Mutational analysis of a minibinder against a Streptomyces RidA family protein

The target is a RidA family protein, or possibly one domain of it, from an unclassified Streptomyces. Its site comprises a helical face and the adjoining loops.

Target sequence: MTEKITRINPDQLHHTPGYHHVTVVEAGRTAHLAGQCPLDRNGDLVGPGSFEEQTDQVVANASVALAAVSAQPHHVVRSVIYVRSDDRDVLGATWDRLTNSAIGPAFTTASTLLGVTQLGFSGQLVELDLTVALPD

Starting binder, 74 residues: GAYMWYYEEEDGDDTYYVTAVYWEFEDDDGNTWYYYVALYDHVDDNNDRIYYNYILREDEDGNVELLYSYYRKR

Folding the sequences together gives this model.
Amino acid sequence: MTEKITRINPDQLHHTPGYHHVTVVEAGRTAHLAGQCPLDRNGDLVGPGSFEEQTDQVVANASVALAAVSAQPHHVVRSVIYVRSDDRDVLGATWDRLTNSAIGPAFTTASTLLGVTQLGFSGQLVELDLTVALPD
Amino acid sequence: GAYMWYYEEEDGDDTYYVTAVYWEFEDDDGNTWYYYVALYDHVDDNNDRIYYNYILREDEDGNVELLYSYYRKR
């Protein structure tokens, strides 16, 4: 299954902080995860006011979602990271925390990091949108 | 792949709801890392809801690092 996913950084494009410009997936089943939010099982926000705590809860929630389809972080083929901030240092710190987290391999794929004005849940600072190529 | 278990247990007056996740990852140097995620949802005998979450990483020698823990009583 590991040959099913190919990650490519053309020399003609800028050096990345760990992601790949292109991720190629052979034919197979794909899982589209809903945006993972920093909510506990009851739907209450974890870590109000804390980018770090919210990022860590999103990591935990994403790991649950991946496990639901028997996938590991390295099976992620697309990641989009939303951070409610206009401060590049906050975006960078969130990226660093995600890439060093238990699901760090999920961010070696084609990845997008965005600062946004708002997210969908009250007090929400971080959201993670993952697409997964399922192992056979 | 990754493994997930969900169960609920009663112990006396307490109800425990547990989600556990496990996977292994081999890094580019050939080292294997073991990841454990636990999300606890527990109602104590005062009907207070307790949430406890952790993420652990274990290396090949059995050394365990706590990557994240969260505790909240409501």

The binder lays five strands across the target's Glu53 to Ala68 helix, reaching the Asp40 to Pro48 loop on one side and Gln72, Ala102 and Pro105 on the other. All structures and binding outcomes here are computed predictions, not measurements. Each step mutates the current lead, initially the starting binder, and is compared with it.

1. Trp23Tyr, Tyr35Trp and Arg49Phe together are predicted to diminish binding greatly. In the lead, Trp23 on strand 2 covers target Ser63, Gln72, Pro73, Ala102 and Ile103, Tyr35 on strand 3 meets Ala102, and loop residue Arg49 grazes Asn42. The variant cannot be placed reliably, perhaps because exchanging the rings spoils their fit around Ala102.

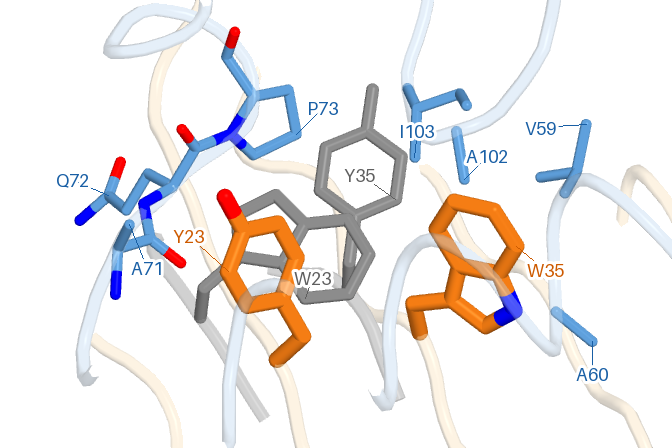
Trp23Tyr and Tyr35Trp, overlaid on the earlier pose near target Pro73, Ala102 and Ile103, with old side chains gray, new ones orange and target residues blue. Here and below, any dashes link polar atoms that lie close in one sampled model; the text goes by what most predictions agree on, which may be fewer bonds.

2. Ala2Gly, Val37Ala and Arg72Lys sharply diminish predicted binding. The original residues touch target Ala67, rest on Ala60 and hydrogen-bond to the Leu45 backbone, respectively. Each replacement is smaller and may fall short of its partner, but the new contacts are uncertain.

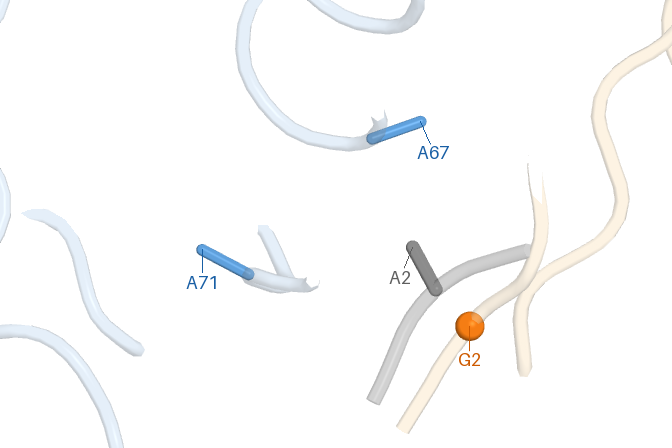
Ala2Gly, overlaid on the earlier pose beside target Ala67 and Ala71.

3. With Ile55Val and Tyr68Leu, binding is predicted to diminish. Ile55 on strand 4 sits against target Ala60, while Tyr68 on strand 5 lies over Asp56 and Gln57 and hydrogen-bonds to the latter. No dependable pose emerges, plausibly because both mutations reduce coverage of the helix.

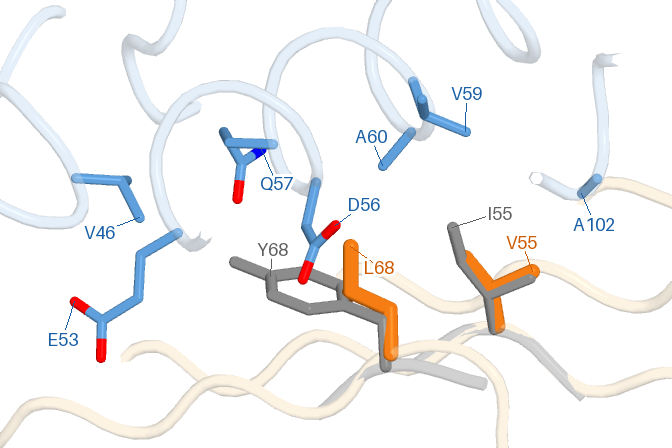
Tyr68Leu and Ile55Val near target Asp56, Gln57 and Ala60.

4. Tyr6Asp and Phe25Glu are predicted to boost binding, and the variant becomes the current lead. On strand 2, Glu25 keeps the contact Phe25 made with target Pro105 and adds packing and a hydrogen bond with His74, a natural partner for a carboxylate. On strand 1, Asp6 gives up the tyrosine's packing and hydrogen bond with target Arg41. Binder Asp41 loses its salt bridge to that arginine, and binder Tyr51 leaves Asn42 and gains a hydrogen bond to Gln57. The His74 contact may explain the gain, though neither mutation is tested alone.

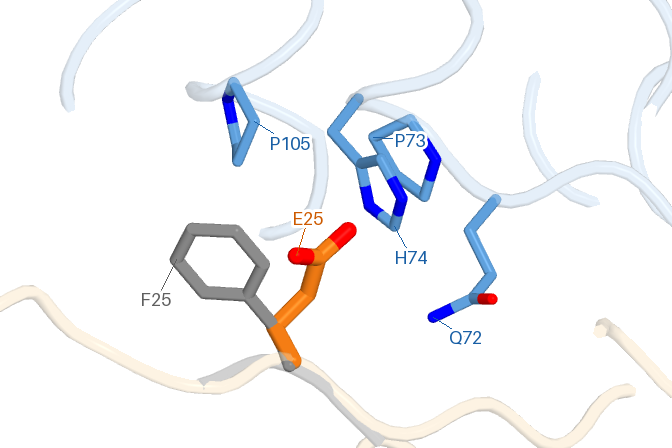
Phe25Glu beside target His74 and Pro105.

5. Tyr35Ile, Tyr51Lys and Arg72Ile diminish predicted binding. Ile35 only brushes target Ala102. Lys51 on strand 4 still meets Asp40 but loses the tyrosine's contacts with Val46 and Gln57. Ile72 on strand 5 can form neither the arginine's salt bridge to Asp40 nor its bond to the Leu45 backbone. Binder Glu25 also leaves His74, and renewed packing of Val37 on target Ala60 apparently does not compensate.

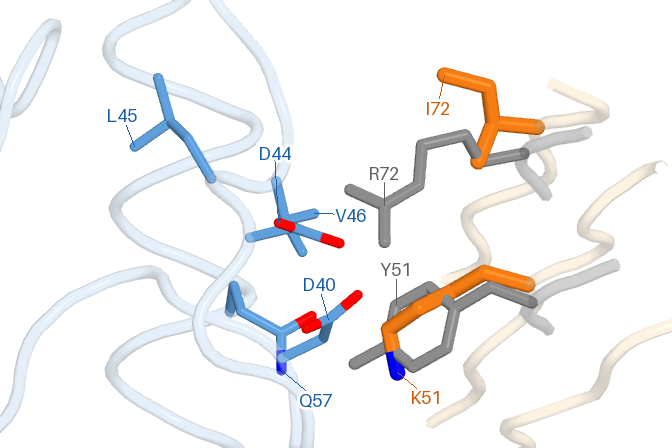
Tyr51Lys and Arg72Ile near target Asp40, Leu45 and Val46.

6. Gly1Tyr with Tyr70Val is predicted to diminish binding severely. The backbone of Gly1 hydrogen-bonds to target Gln72. Tyr70 on strand 5 spans Val46, Gly47 and Glu53 and bonds to the Gly47 backbone. Valine lacks both the reach and the hydroxyl, which may be why the variant has no settled placement.

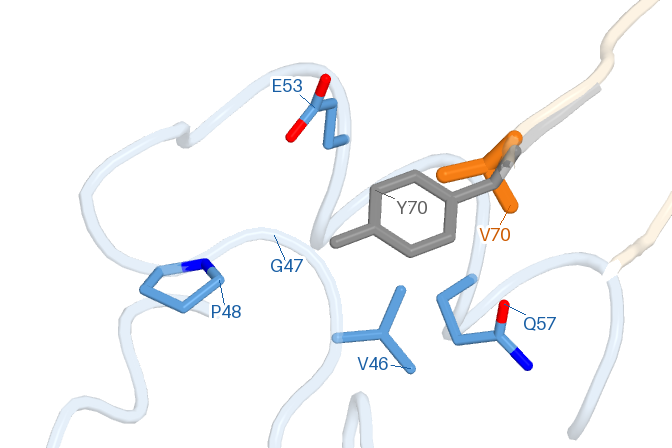
Tyr70Val, overlaid on the earlier pose near target Val46, Gly47 and Glu53.

7. For Ile55Phe and Tyr68Phe, predicted binding diminishes steeply. The variant's contacts are unresolved. A ring at position 55 may crowd target Ala60, while phenylalanine at 68 lacks the hydroxyl that bonds to Gln57.

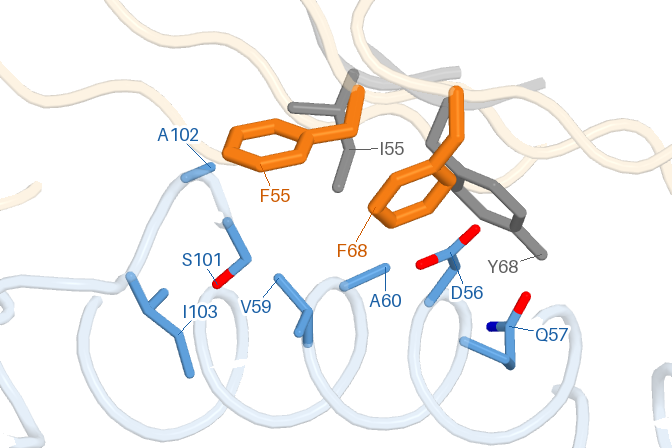
Tyr68Phe and Ile55Phe, overlaid on the earlier pose near target Gln57 and Ala60.

8. Asp6Tyr, Thr19Val and Asp41Glu are predicted to diminish binding substantially. In the lead, Asp6 has no steady partner, Thr19 grazes target Val64, and Asp41 on strand 3 touches Arg41 close to the like-charged Asp40. Glutamate keeps that charge and Tyr6 was present at the start, so these contacts do not explain why a reliable pose is lost.

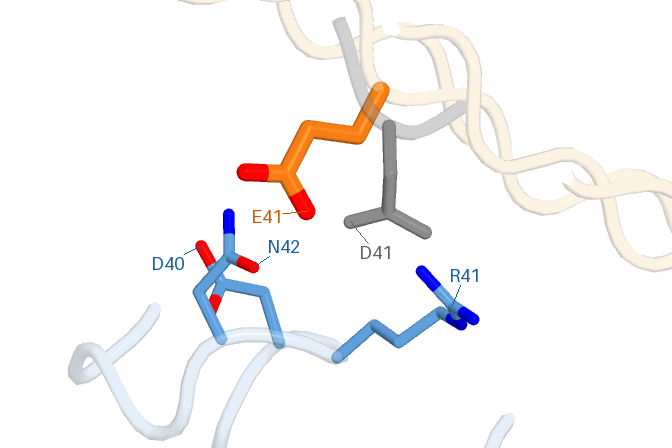
Asp41Glu, overlaid on the earlier pose beside target Asp40, Arg41 and Asn42.

9. Glu25Gln, Tyr68Leu and Arg72Pro greatly diminish predicted binding. They alter the residues bonding to target His74, Gln57 and the Asp40 loop, and leave the binder's position uncertain. Proline may also distort strand 5, since it lacks a backbone hydrogen-bond donor.

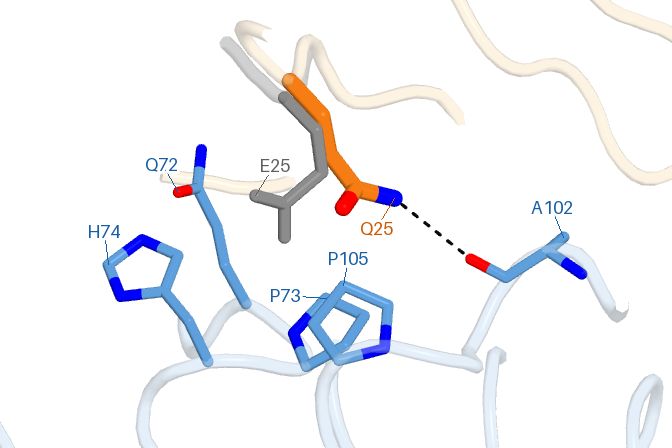
Glu25Gln near target His74, Ala102 and Pro105.

10. With Tyr17Trp and Ile55Tyr, binding is predicted to diminish drastically. Tyr17 on strand 2 lies against target Arg41, and Ile55 against Ala60. Both replacements add bulk, and no convincing pose results. As in step 7, an aromatic ring may be too large for position 55.

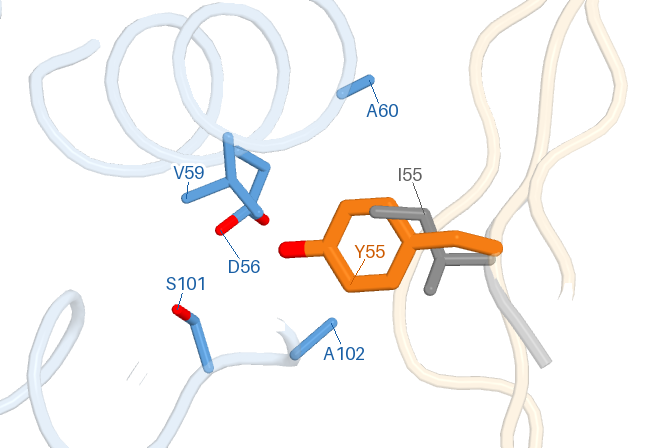
Ile55Tyr near target Val59, Ala60 and Ala102.

11. Asp41Glu and Tyr68Ile are predicted to diminish binding markedly. Glu41 trades contact with target Arg41 for a hydrogen bond to Asn42, while Ile68 keeps Asp56 but loses Gln57. Binder Tyr51 also switches its hydrogen bond from Gln57 to Asn42, and Arg74 gains a salt bridge to Asp40. Losing two bonds to Gln57 may outweigh these gains on the loop.

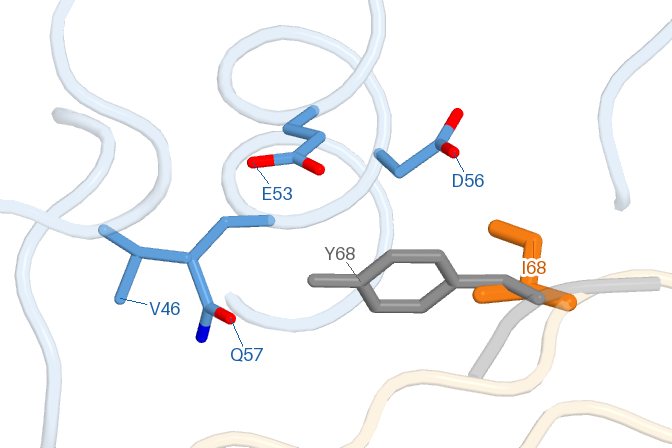
Tyr68Ile near target Asp56 and Gln57.

12. Asp41Gln, Tyr51Gln and Tyr52Lys boost predicted binding, and all three enter the current lead. Gln41 removes a negative charge near target Asp40 and hydrogen-bonds to Arg41 and Asn42. Gln51 gives up the bond to Gln57 but bonds to Asp40 and the Leu45 backbone while still touching Val46. Position 52 has no steady contact before or after. Binder Val37 regains Ala60, Ile55 reaches Val59, and Arg72 exchanges its Asp40 salt bridge for packing on Pro48. Neutral amides, which both donate and accept hydrogen bonds, seem to suit this loop of mixed charge.

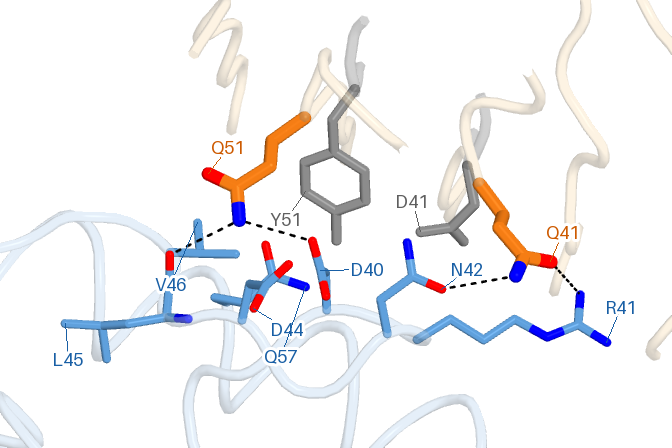
Tyr51Gln and Asp41Gln against target Asp40, Arg41, Asn42 and Leu45.

13. Val37Thr with Asp48Glu is predicted to diminish binding greatly. Val37 on strand 3 rests on target Ala60, and loop residue Asp48 hydrogen-bonds to Asn42 near Asp40. The variant cannot be positioned with confidence. Threonine may bury a hydroxyl against a nonpolar surface, and glutamate lengthens an acid already near a like charge.

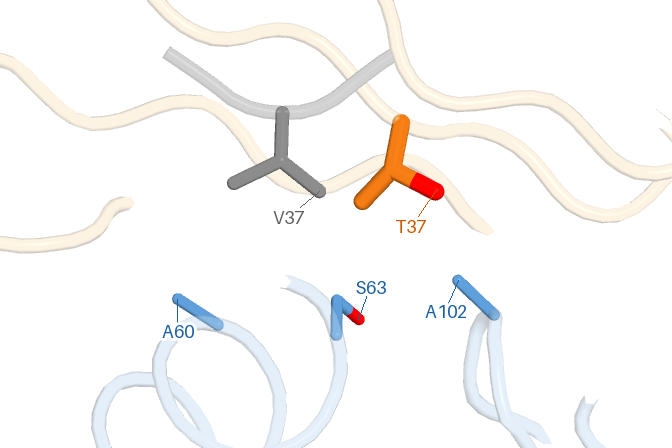
Val37Thr near target Ala60, Ser63 and Ala102.

14. Predicted binding diminishes sharply with Asn53Ser and Arg72Met. Asn53 on strand 4 hydrogen-bonds to target Gln57, and Arg72 lies against Pro48. The new arrangement is undetermined, but serine may be too short for Gln57, and methionine removes a positive charge near the acidic residues of the loop.

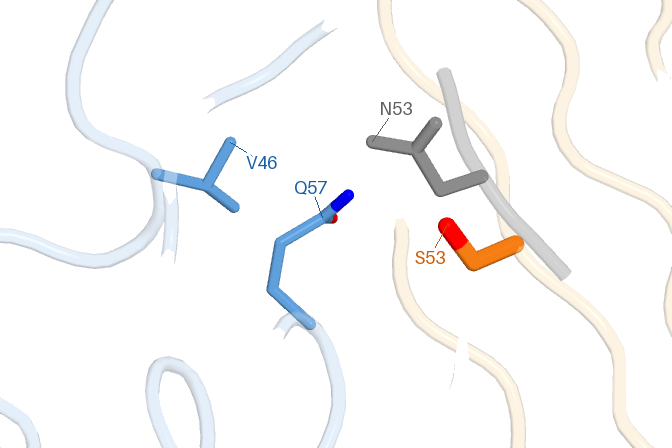
Asn53Ser beside target Val46 and Gln57.

15. Glu25Gln, Tyr68Phe and Arg74Lys leave predicted binding essentially unchanged and are not carried forward. Gln25 leaves target His74 but keeps Pro105 and bonds to the Ala102 backbone. Phe68 still covers Asp56 and Gln57, without the hydrogen bond. Terminal Lys74 keeps the Asp44 salt bridge and adds one to Asp40, while binder Glu24 loses its backbone bond to Gln72. The ring at 68 thus seems more important than its hydroxyl, which points to Phe55 as the likelier problem in step 7.

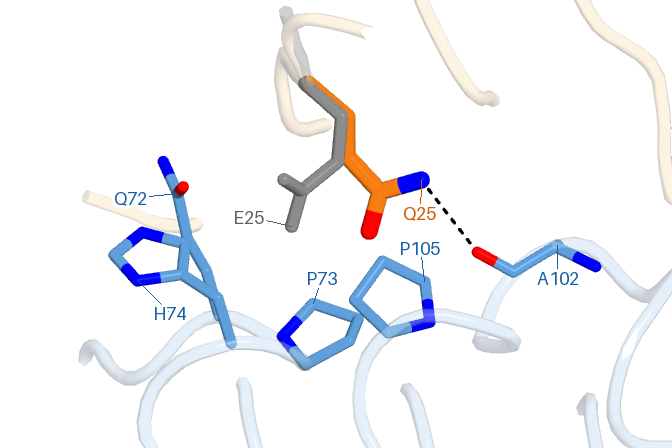
Glu25Gln near target His74, Ala102 and Pro105.

16. Val21Leu and Gln51Asn are predicted to diminish binding severely. Val21 on strand 2 fits against target Ser63, Val64 and Ala67, and Gln51 bridges Asp40 and Leu45. No trustworthy pose is found. Leucine may crowd the helix, and asparagine may be too short for the bridge.

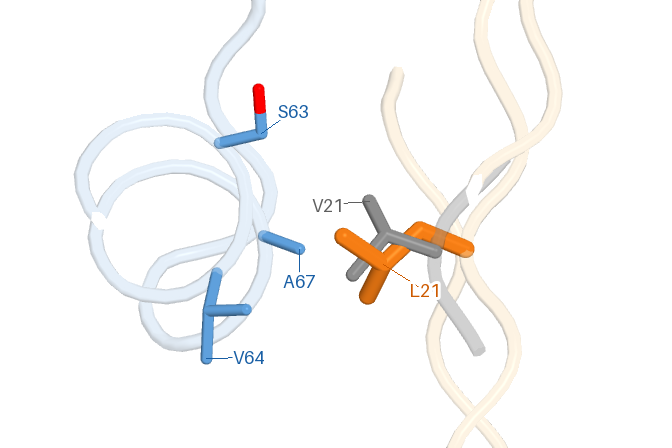
Val21Leu against target Ser63, Val64 and Ala67.

17. Glu25Tyr with Asp48Arg diminishes predicted binding. Tyr25 still touches target His74 and Pro105 but loses the hydrogen bond. Arg48 removes the like charge near Asp40, yet abandons Asn42 and finds no steady partner. The two lost hydrogen bonds plausibly account for the decline.

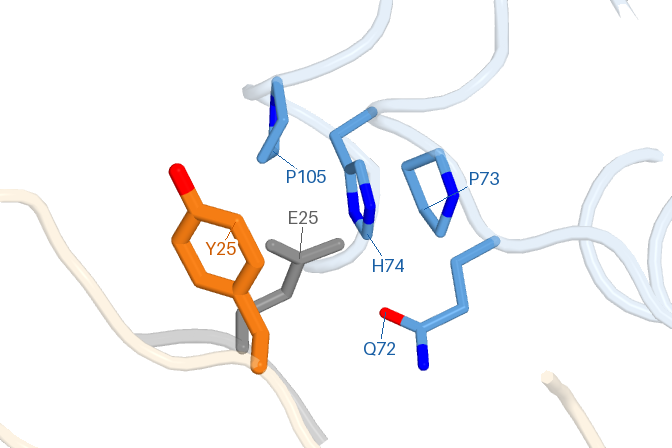
Glu25Tyr beside target His74 and Pro105.

The best design is the lead from step 12, carrying Tyr6Asp, Phe25Glu, Asp41Gln, Tyr51Gln and Tyr52Lys. It is predicted to bind far better than the starting binder, with a confidently modelled interface.

Final sequence: GAYMWDYEEEDGDDTYYVTAVYWEEEDDDGNTWYYYVALYQHVDDNNDRIQKNYILREDEDGNVELLYSYYRKR

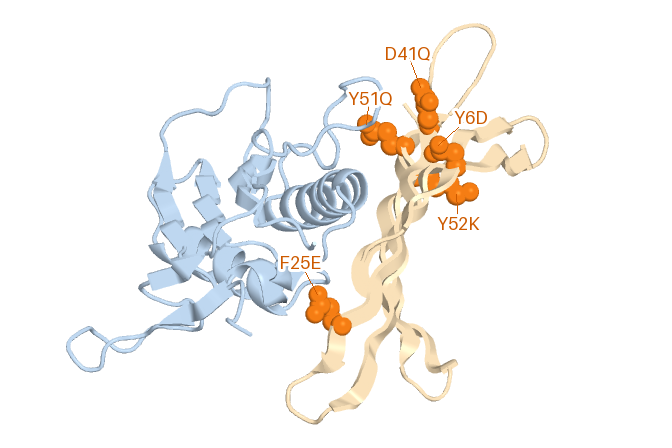
The final complex, with the target pale blue, the binder pale orange and side chains that differ from the start as orange spheres.

Because mutations were always combined, preferences at single positions remain inferences. Over the target's helix, the predictions favor compact, branched nonpolar side chains at binder Val21, Val37 and Ile55. They favor aromatic rings around these: Trp23 and Tyr35 near target Ala102, tyrosine or phenylalanine at 68 over Asp56 and Gln57, and Tyr70 at Gly47. The polar contacts call for hydrogen-bonding side chains of suitable length: binder Gln41, Asp48 and Gln51 at the Asp40 loop, Asn53 at Gln57, and glutamate or possibly glutamine at 25 near His74. Positive charge is favored at binder positions 72 and 74. The changes to avoid, on these predictions, are resizing the residues over the helix, making 55 aromatic or 68 aliphatic, and shortening side chains that hydrogen-bond to the target.